The target is a putative cupin superfamily sugar epimerase from Actinomycetes.

Target sequence: MRSDDLIASLDLAPHPEGGCFRRVYTSPLSLGDRAAVTSIYYLMTSAQPEGRLHRNRSDILHYHLEGGPIDYLLLGPDGDLRHERLHADRRDLLVPGGCWKASRLPAGVTYALVAEVVTPGFDFADHEFGTEAALAGSPHLDELRPFLHP

Starting minibinder: MDVKKMTAEEFIDYLLEKLREAKAEGKRFLSAEVQAEIFEYMGATKKESLYDAVEGLFADGVIKDYEKAEEELRKAKAAQ

Predicted structure:
Amino acid sequence: MRSDDLIASLDLAPHPEGGCFRRVYTSPLSLGDRAAVTSIYYLMTSAQPEGRLHRNRSDILHYHLEGGPIDYLLLGPDGDLRHERLHADRRDLLVPGGCWKASRLPAGVTYALVAEVVTPGFDFADHEFGTEAALAGSPHLDELRPFLHP
Amino acid sequence: MDVKKMTAEEFIDYLLEKLREAKAEGKRFLSAEVQAEIFEYMGATKKESLYDAVEGLFADGVIKDYEKAEEELRKAKAAQ
């Protein structure tokens, strides 16, 4: 399968949100107590076609590189849920810091490869998985529940 | 197991165990579950002295050198 070739050639490891990744760049420049930018390859495959709901303090730019479409569910600080799709006809998406993001391969899609650029650069302290408690007041909880961290 | 309730020393011992398991299985990464536990622990506890060691070893996703990773974790444990 093409996804197996990508895992091998890009040296990808499992990601805690789901899918596979590898960090490819950490800026030597700083922005406060963070690297100015970090970036990864991120691969979602039909073996695990959902990315867990999470929130990052930083902005994350997404660029579709290869494969089928990938869907994002984005819950903003205003409480509105948006659905976005990346593929050949729309290859970039900004998820601003503070927005919850889940992702999904549509049915029949076997893989999607995305580059993610995080600024200020990724830091564990800035990441939070979505849980039932964190989303308790949202009218979108039922739709987001499949993506929650256990 | 709720890793957020572990002391830093307990969490380092947990990571050392998982690193040895990965080595024994020939895997160049920790499982997605263990990586999620790293995210949860580091985000919840904000242990600065542990932070640089764990970030340096696992943020890339791939374990480059098992023995060096083990040594860095032991140094971080001693500093607690």
């Amino acid at each position: 399968m093409r996804s197996d070739d990508l895992i091998a050639s890009l040296d990808l490891a499992p990601h805690p949100e789901g899918g596979c990744f590898r960090r490819v760049y950490t800026s030597p420049l700083s922005l406060g107590d963070r690297a100015a930018v970090t970036s990864i390859y991120y691969l979602m495959t039909s073996a695990q076609p959902e990315g867990r709901l999470h929130r990052n303090r930083s902005d994350i730019l997404h660029y579709h590189l290869e494969g089928g479409p990938i869907d994002y569910l984005l819950l903003g600080p205003d409480g509105d849920l948006r659905h976005e799709r990346l593929h050949a006809d729309r290859r970039d998406l900004l998820v601003p810091g503070g927005c919850w993001k889940a992702s999904r391969l549509p049915a029949g899609v076997t893989y999607a490869l995305v580059a993610e650029v995080v600024t200020p650069g990724f830091d564990f302290a800035d990441h939070e998985f979505g849980t039932e408690a964190a989303l308790a007041g949202s009218p979108h909880l039922d739709e987001l529940r499949p993506f929650l961290h256990p | 197991m709720d890793v957020k309730k572990m002391t830093a020393e307990e969490f380092i011992d947990y990571l050392l165990e998982k690193l040895r398991e990965a080595k024994a299985e020939g895997k160049r990464f920790l499982s997605a579950e263990v990586q999620a536990e790293i995210f949860e622990y580091m985000g919840a506890t904000k242990k600065e002295s542990l932070y640089d060691a764990v970030e340096g070893l696992f943020a890339d996703g791939v374990i480059k050198d098992y023995e060096k990773a083990e040594e860095e974790l032991r140094k971080a444990k001693a500093a607690q």

All structures and binding effects here come from computation, and none has been measured.

Problem: How would F29→S + Q35→L + V62→P change the starting binder's interaction with the target?

Solution: They are predicted to strengthen it greatly. In the binder's second helix, L35 gives up glutamine's hydrogen bond to the backbone of target P14 and rests against both P14 and P16, whose rings suit a nonpolar partner. In the loops, S29 keeps target P14 but loses A13, while P62 settles against target D11, L12 and A13, where valine made little contact. The mutations share the credit, and this design becomes the parent, the best so far, on which the next is built.

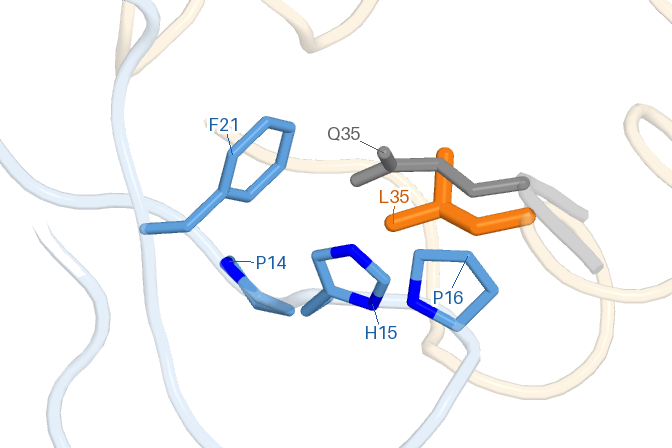
Q35→L beside target P14, H15, P16 and F21, with the old side chain gray, the new one orange and the target's residues blue. The close-ups each come from a single predicted structure, whose polar contacts are dashed; the text counts only contacts that most of the models share.

Problem: Were the binder to carry E40→Q, how would it fare against the parent?

Solution: Likely on par, by prediction, so the parent stays. E40, in helix 2, hydrogen-bonds to target H149, whereas Q40 only grazes H149 and F129. That bond seems to contribute little.

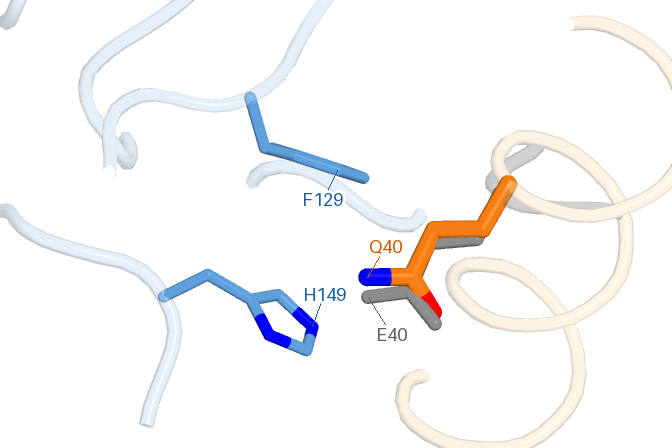
E40→Q near target F129 and H149.

Problem: How would you describe the impact of K46→I on binding?

Solution: Strongly negative, as modelled. The loop lysine lies against target A125, but the shorter, branched isoleucine finds no steady partner. Binder Y51 also loses its hydrogen bond and packing with target D123, so lysine may help seat this whole edge. We keep K46.

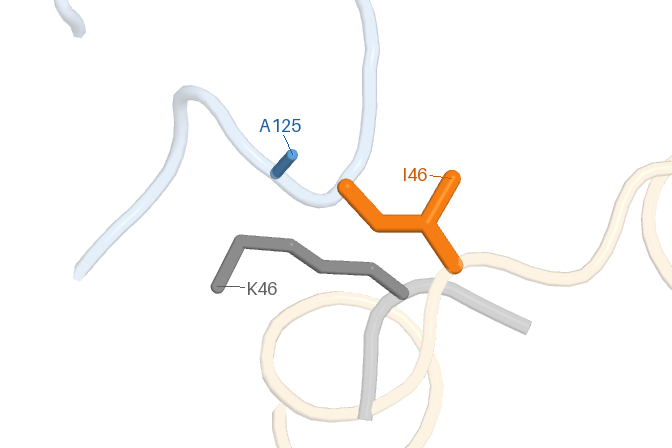
K46→I near target A125.

Problem: What would L35→M do to the interaction?

Solution: It is expected to weaken it. Leucine covers target P14 and P16, while methionine holds only P16, and binder S29 also slips off P14. Being hydrophobic is apparently not enough, and a shape that stays against P14 may matter more. L35 remains.

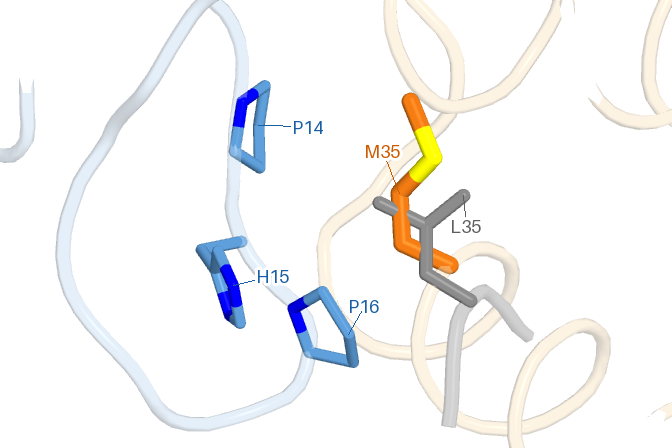
L35→M beside target P14, H15 and P16.

Problem: How would a binder carrying D60→Q compare with the parent?

Solution: Worse, the prediction says. This loop aspartate forms a salt bridge with target R23. Glutamine lies against R23 and makes a backbone hydrogen bond to it, but cannot pair with its positive charge, which probably explains the loss. We retain D60.

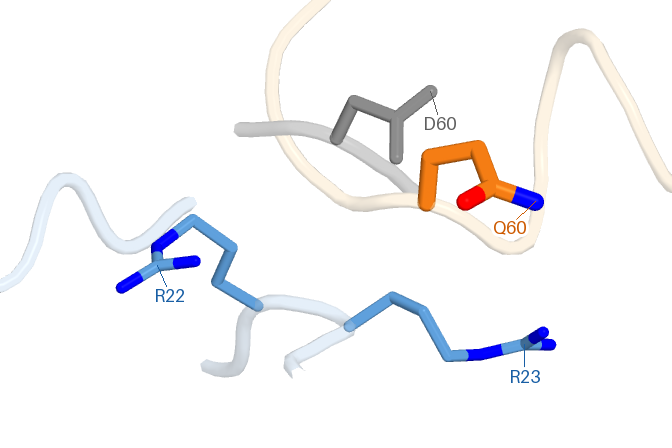
D60→Q beside target R22 and R23.

Problem: What impact would L35→W + F58→V + D60→L have on binding?

Solution: A large negative one is predicted, and the parent stands. Bulky W35 keeps target P16 but trades P14 for F21. In the loop, the smaller V58 keeps target F124 and loses F21, while L60 touches target R23 without the salt bridge. The lost P14 contact and charge pair echo earlier designs, but we cannot divide the blame.

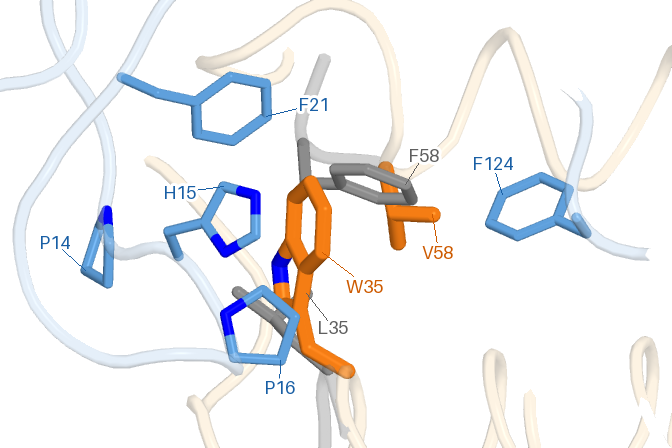
L35→W + F58→V among target P14, H15, P16, F21 and F124.

Problem: How would A36→N change the interaction?

Solution: It would weaken it, according to the computation. This helix 2 alanine sits against the ring of target F129. Asparagine instead hydrogen-bonds to target R52, and binder E40 loses its bond to target H149. A polar contact seems a poor exchange for nonpolar packing here, so we discard the mutation.

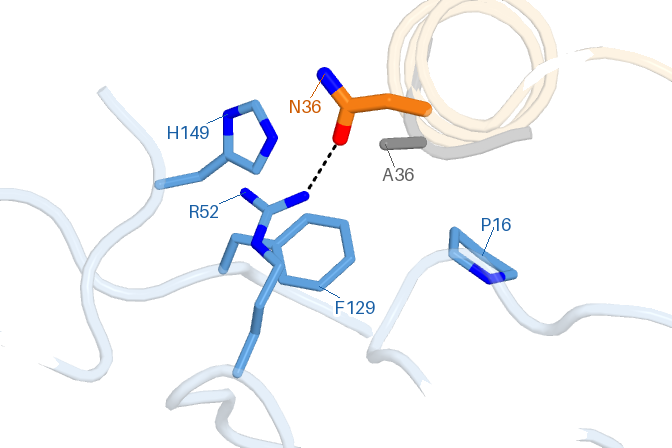
A36→N near target P16, R52, F129 and H149.

Problem: Were the binder to carry S29→A, how would it fare?

Solution: It is predicted to be on par with the parent, which we keep. Both small side chains touch target P14 from this loop, and nothing else shifts, suggesting that the hydroxyl is dispensable.

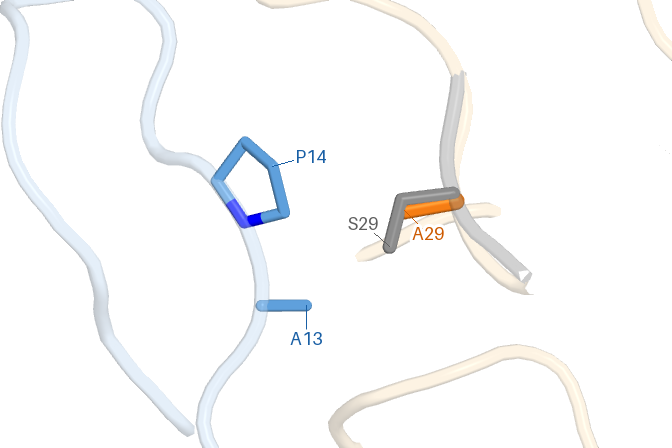
S29→A beside target A13 and P14.

Problem: How would you describe the impact of L30→F + L35→H + A36→V?

Solution: Negligible, most likely, in the model, so the parent is unchanged. Loop position 30 only skims target P14 with either residue. H35 preserves packing on target P14 and P16 and adds a hydrogen bond to the P14 backbone, while V36 swaps target F129 for P16. A polar ring may serve at 35 if it covers both prolines, though gains and losses could be cancelling.

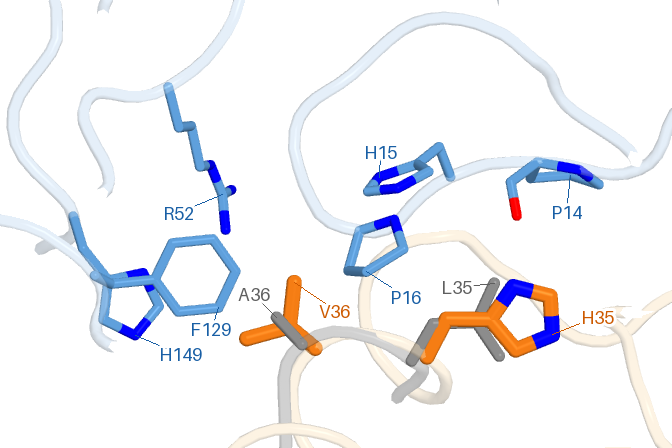
A36→V + L35→H among target P14, H15, P16, R52, F129 and H149.

Problem: How would F39→W + M42→L + E55→I alter the interaction?

Solution: They are expected to weaken it greatly, and none is kept. From helix 2, F39 nestles among target H15, P16, F122, F124 and H127. Tryptophan leaves H15, P16 and F122 for F129 and H149, and the binder shifts on the target, perhaps because the larger ring does not fit. L42 loses methionine's contact with target F124, while I55, in helix 3, keeps F124 but forfeits a salt bridge to target R23. Any of these could contribute.

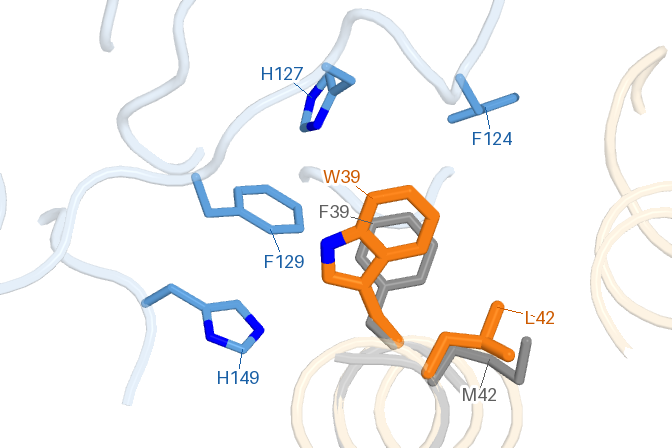
F39→W + M42→L near target F124, H127, F129 and H149, with the old binder laid onto the new pose.

Problem: How would a binder with L35→M + A59→S + E72→I fare against the parent?

Solution: Worse, by prediction, so the parent stays. M35 again lets go of target P14. In the loop, S59 retains the backbone hydrogen bond to target R23 and adds packing there, and position 72, in helix 4, has no lasting target contact either way. L35→M is unfavorable alone and may account for the result.

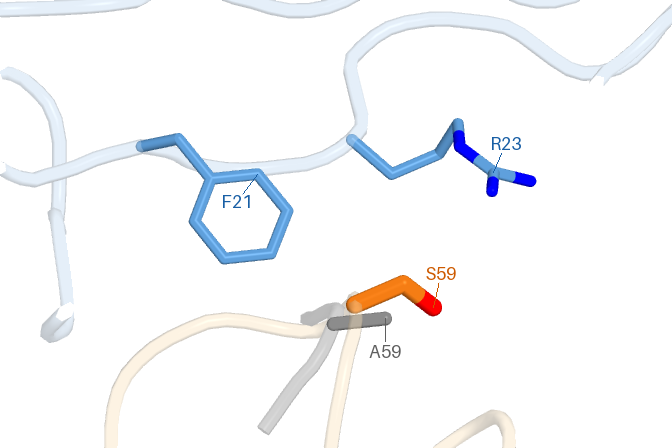
A59→S beside target F21 and R23.

Problem: What is the impact of P62→T on binding?

Solution: Negative, as computed. Threonine hydrogen-bonds to target D11 but gives up proline's packing along D11, L12 and A13. Proline's compact ring probably fits this stretch better, and may also steady the binder's loop. We keep P62.

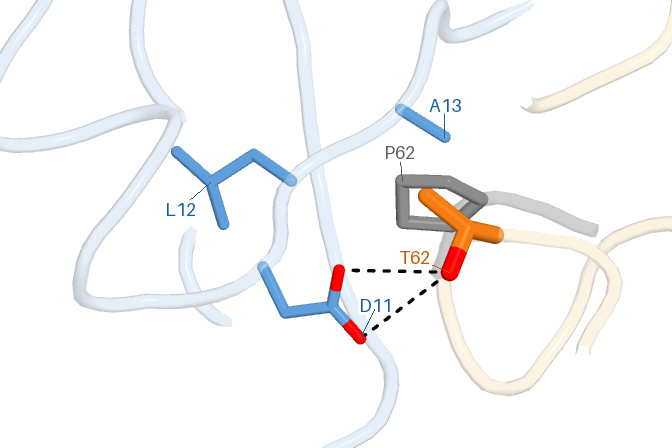
P62→T beside target D11, L12 and A13.

Problem: How would A36→L + E55→Y + D60→W change the interaction?

Solution: A large weakening is predicted, and we set the design aside. L36 extends from target F129 to P16, R52 and H149, Y55 lies against target R23, F122 and F124, and W60 leans on R23. Packing grows, but neither aromatic can replace an acid's salt bridge to R23. That is a plausible cause, and it leaves leucine's own effect unknown.

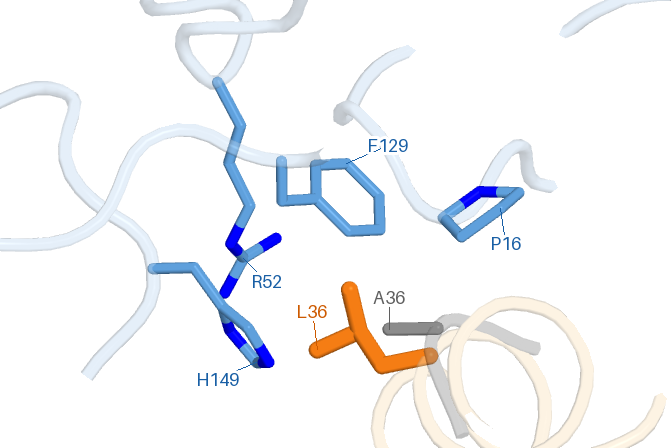
A36→L among target P16, R52, F129 and H149.

Problem: Were the binder to carry I38→V, how would it compare with the parent?

Solution: Likely on par, in the prediction, so I38 stays. Shortening this helix 2 side chain leaves it scarcely touching target F124. Binder F39, M42, Y51 and F58 also surround that ring, which may make the loss easy to absorb.

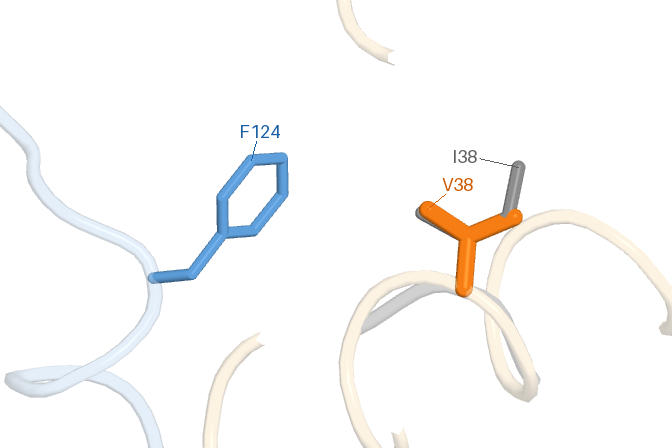
I38→V beside target F124.

Problem: How would you describe the impact of F39→R + Y51→L + E55→I?

Solution: Strongly negative, as modelled, and the parent stands. No reliable binding arrangement emerges, so we can reason only from the old contacts. Arginine puts a charge where F39 fills a largely aromatic pocket, leucine lacks the hydroxyl of helix 3's Y51, which hydrogen-bonds to target D123, and isoleucine cannot pair with target R23. Their separate costs are unknown.

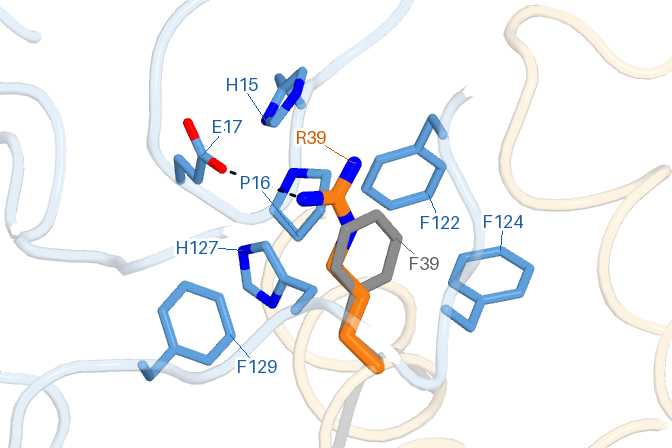
F39→R with target H15, P16, E17, F122, F124, H127 and F129.

Problem: What would Y51→L + G61→K + K64→R do to the interaction?

Solution: They are predicted to weaken it greatly, with no dependable placement on the target, so none carries forward. In the parent, Y51 contacts target D123 and F124, loop G61 brushes target D11, A13 and R22, and loop K64 forms a salt bridge with D11. Arginine preserves that charge, but lysine at 61 could crowd the loop. Y51→L is suspect because it recurs from the previous design, though it is never tested alone.

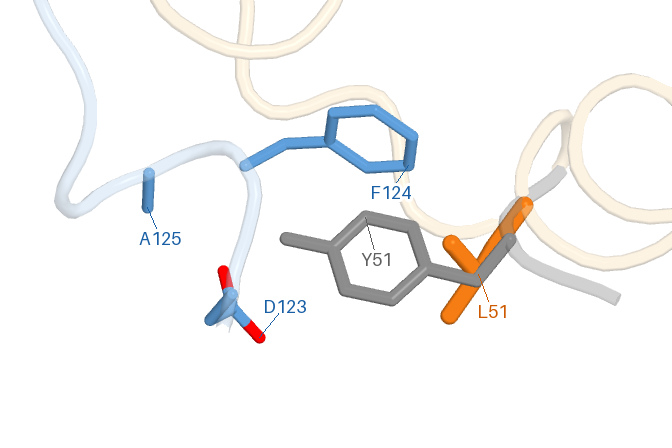
Y51→L with target D123, F124 and A125.

Problem: How would a binder carrying A36→I fare against the parent?

Solution: Better, the computation suggests, and it becomes the new parent. Isoleucine keeps alanine's contact with target F129 and also reaches P16 and H149, apparently filling spare room with nonpolar surface. Leucine reaches these residues too, but in a design that also sacrifices the salt bridges to target R23.

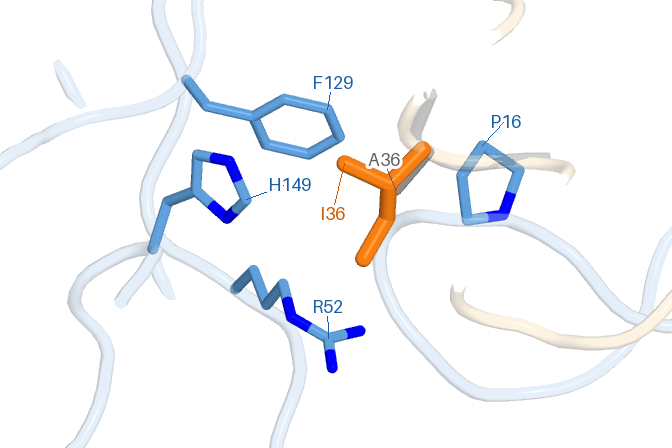
A36→I among target P16, R52, F129 and H149.

Problem: What impact would P62→R have on binding?

Solution: A large negative one is predicted, so P62 remains. Arginine gains a salt bridge to target D11 but leaves L12 and A13. Binder S29, I36 and F39 also lose target P14, H149 and H15, respectively. As with threonine, a polar link to D11 seems not to repay the loss of proline's fit.

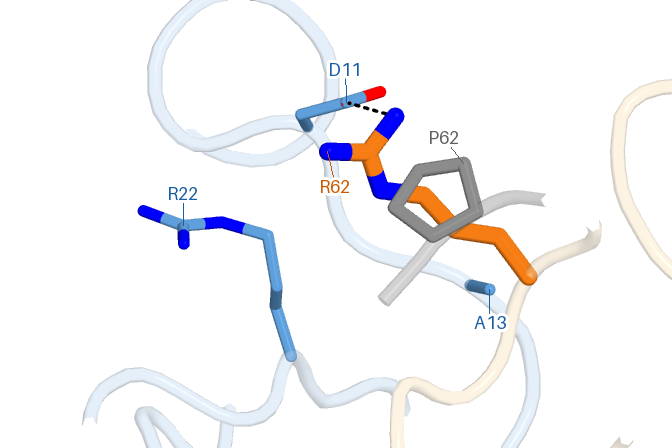
P62→R near target D11, A13 and R22, with the old binder laid onto the new pose.

The best design overall carries F29→S + Q35→L + A36→I + V62→P. It is predicted to bind far better than the start, with a confidently modelled interface.

Final sequence: MDVKKMTAEEFIDYLLEKLREAKAEGKRSLSAEVLIEIFEYMGATKKESLYDAVEGLFADGPIKDYEKAEEELRKAKAAQ

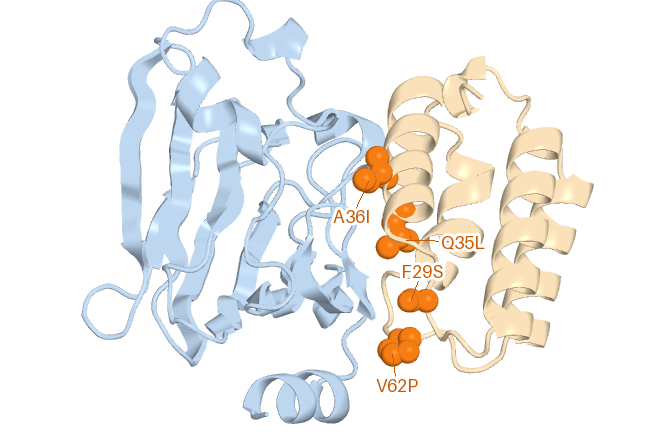
The whole final complex, with the target pale blue, the binder pale orange and the side chains that differ from the start as orange spheres.

The predictions favor a closely fitted nonpolar core: binder L35 over target P14 and P16, I36 between target P16, F129 and H149, and F39 in the pocket lined by target H15, P16, F122, F124 and H127. Around it they favor K46 against target A125, P62 along target D11 to A13, and an acid at 60 facing target R23. Binder M42, Y51, E55 and F58 also look worth keeping around target F124, with Y51 bonding to D123 and E55 pairing with R23, although the evidence for these and for F39 comes only from combined mutations.

There is modelled tolerance for alanine at 29, valine at 38 and glutamine at 40. The predictions argue against losing contact with target P14, removing the acids that face R23, shortening K46 to isoleucine, or trading snug packing at binder positions 36 and 62 for a hydrogen bond or salt bridge.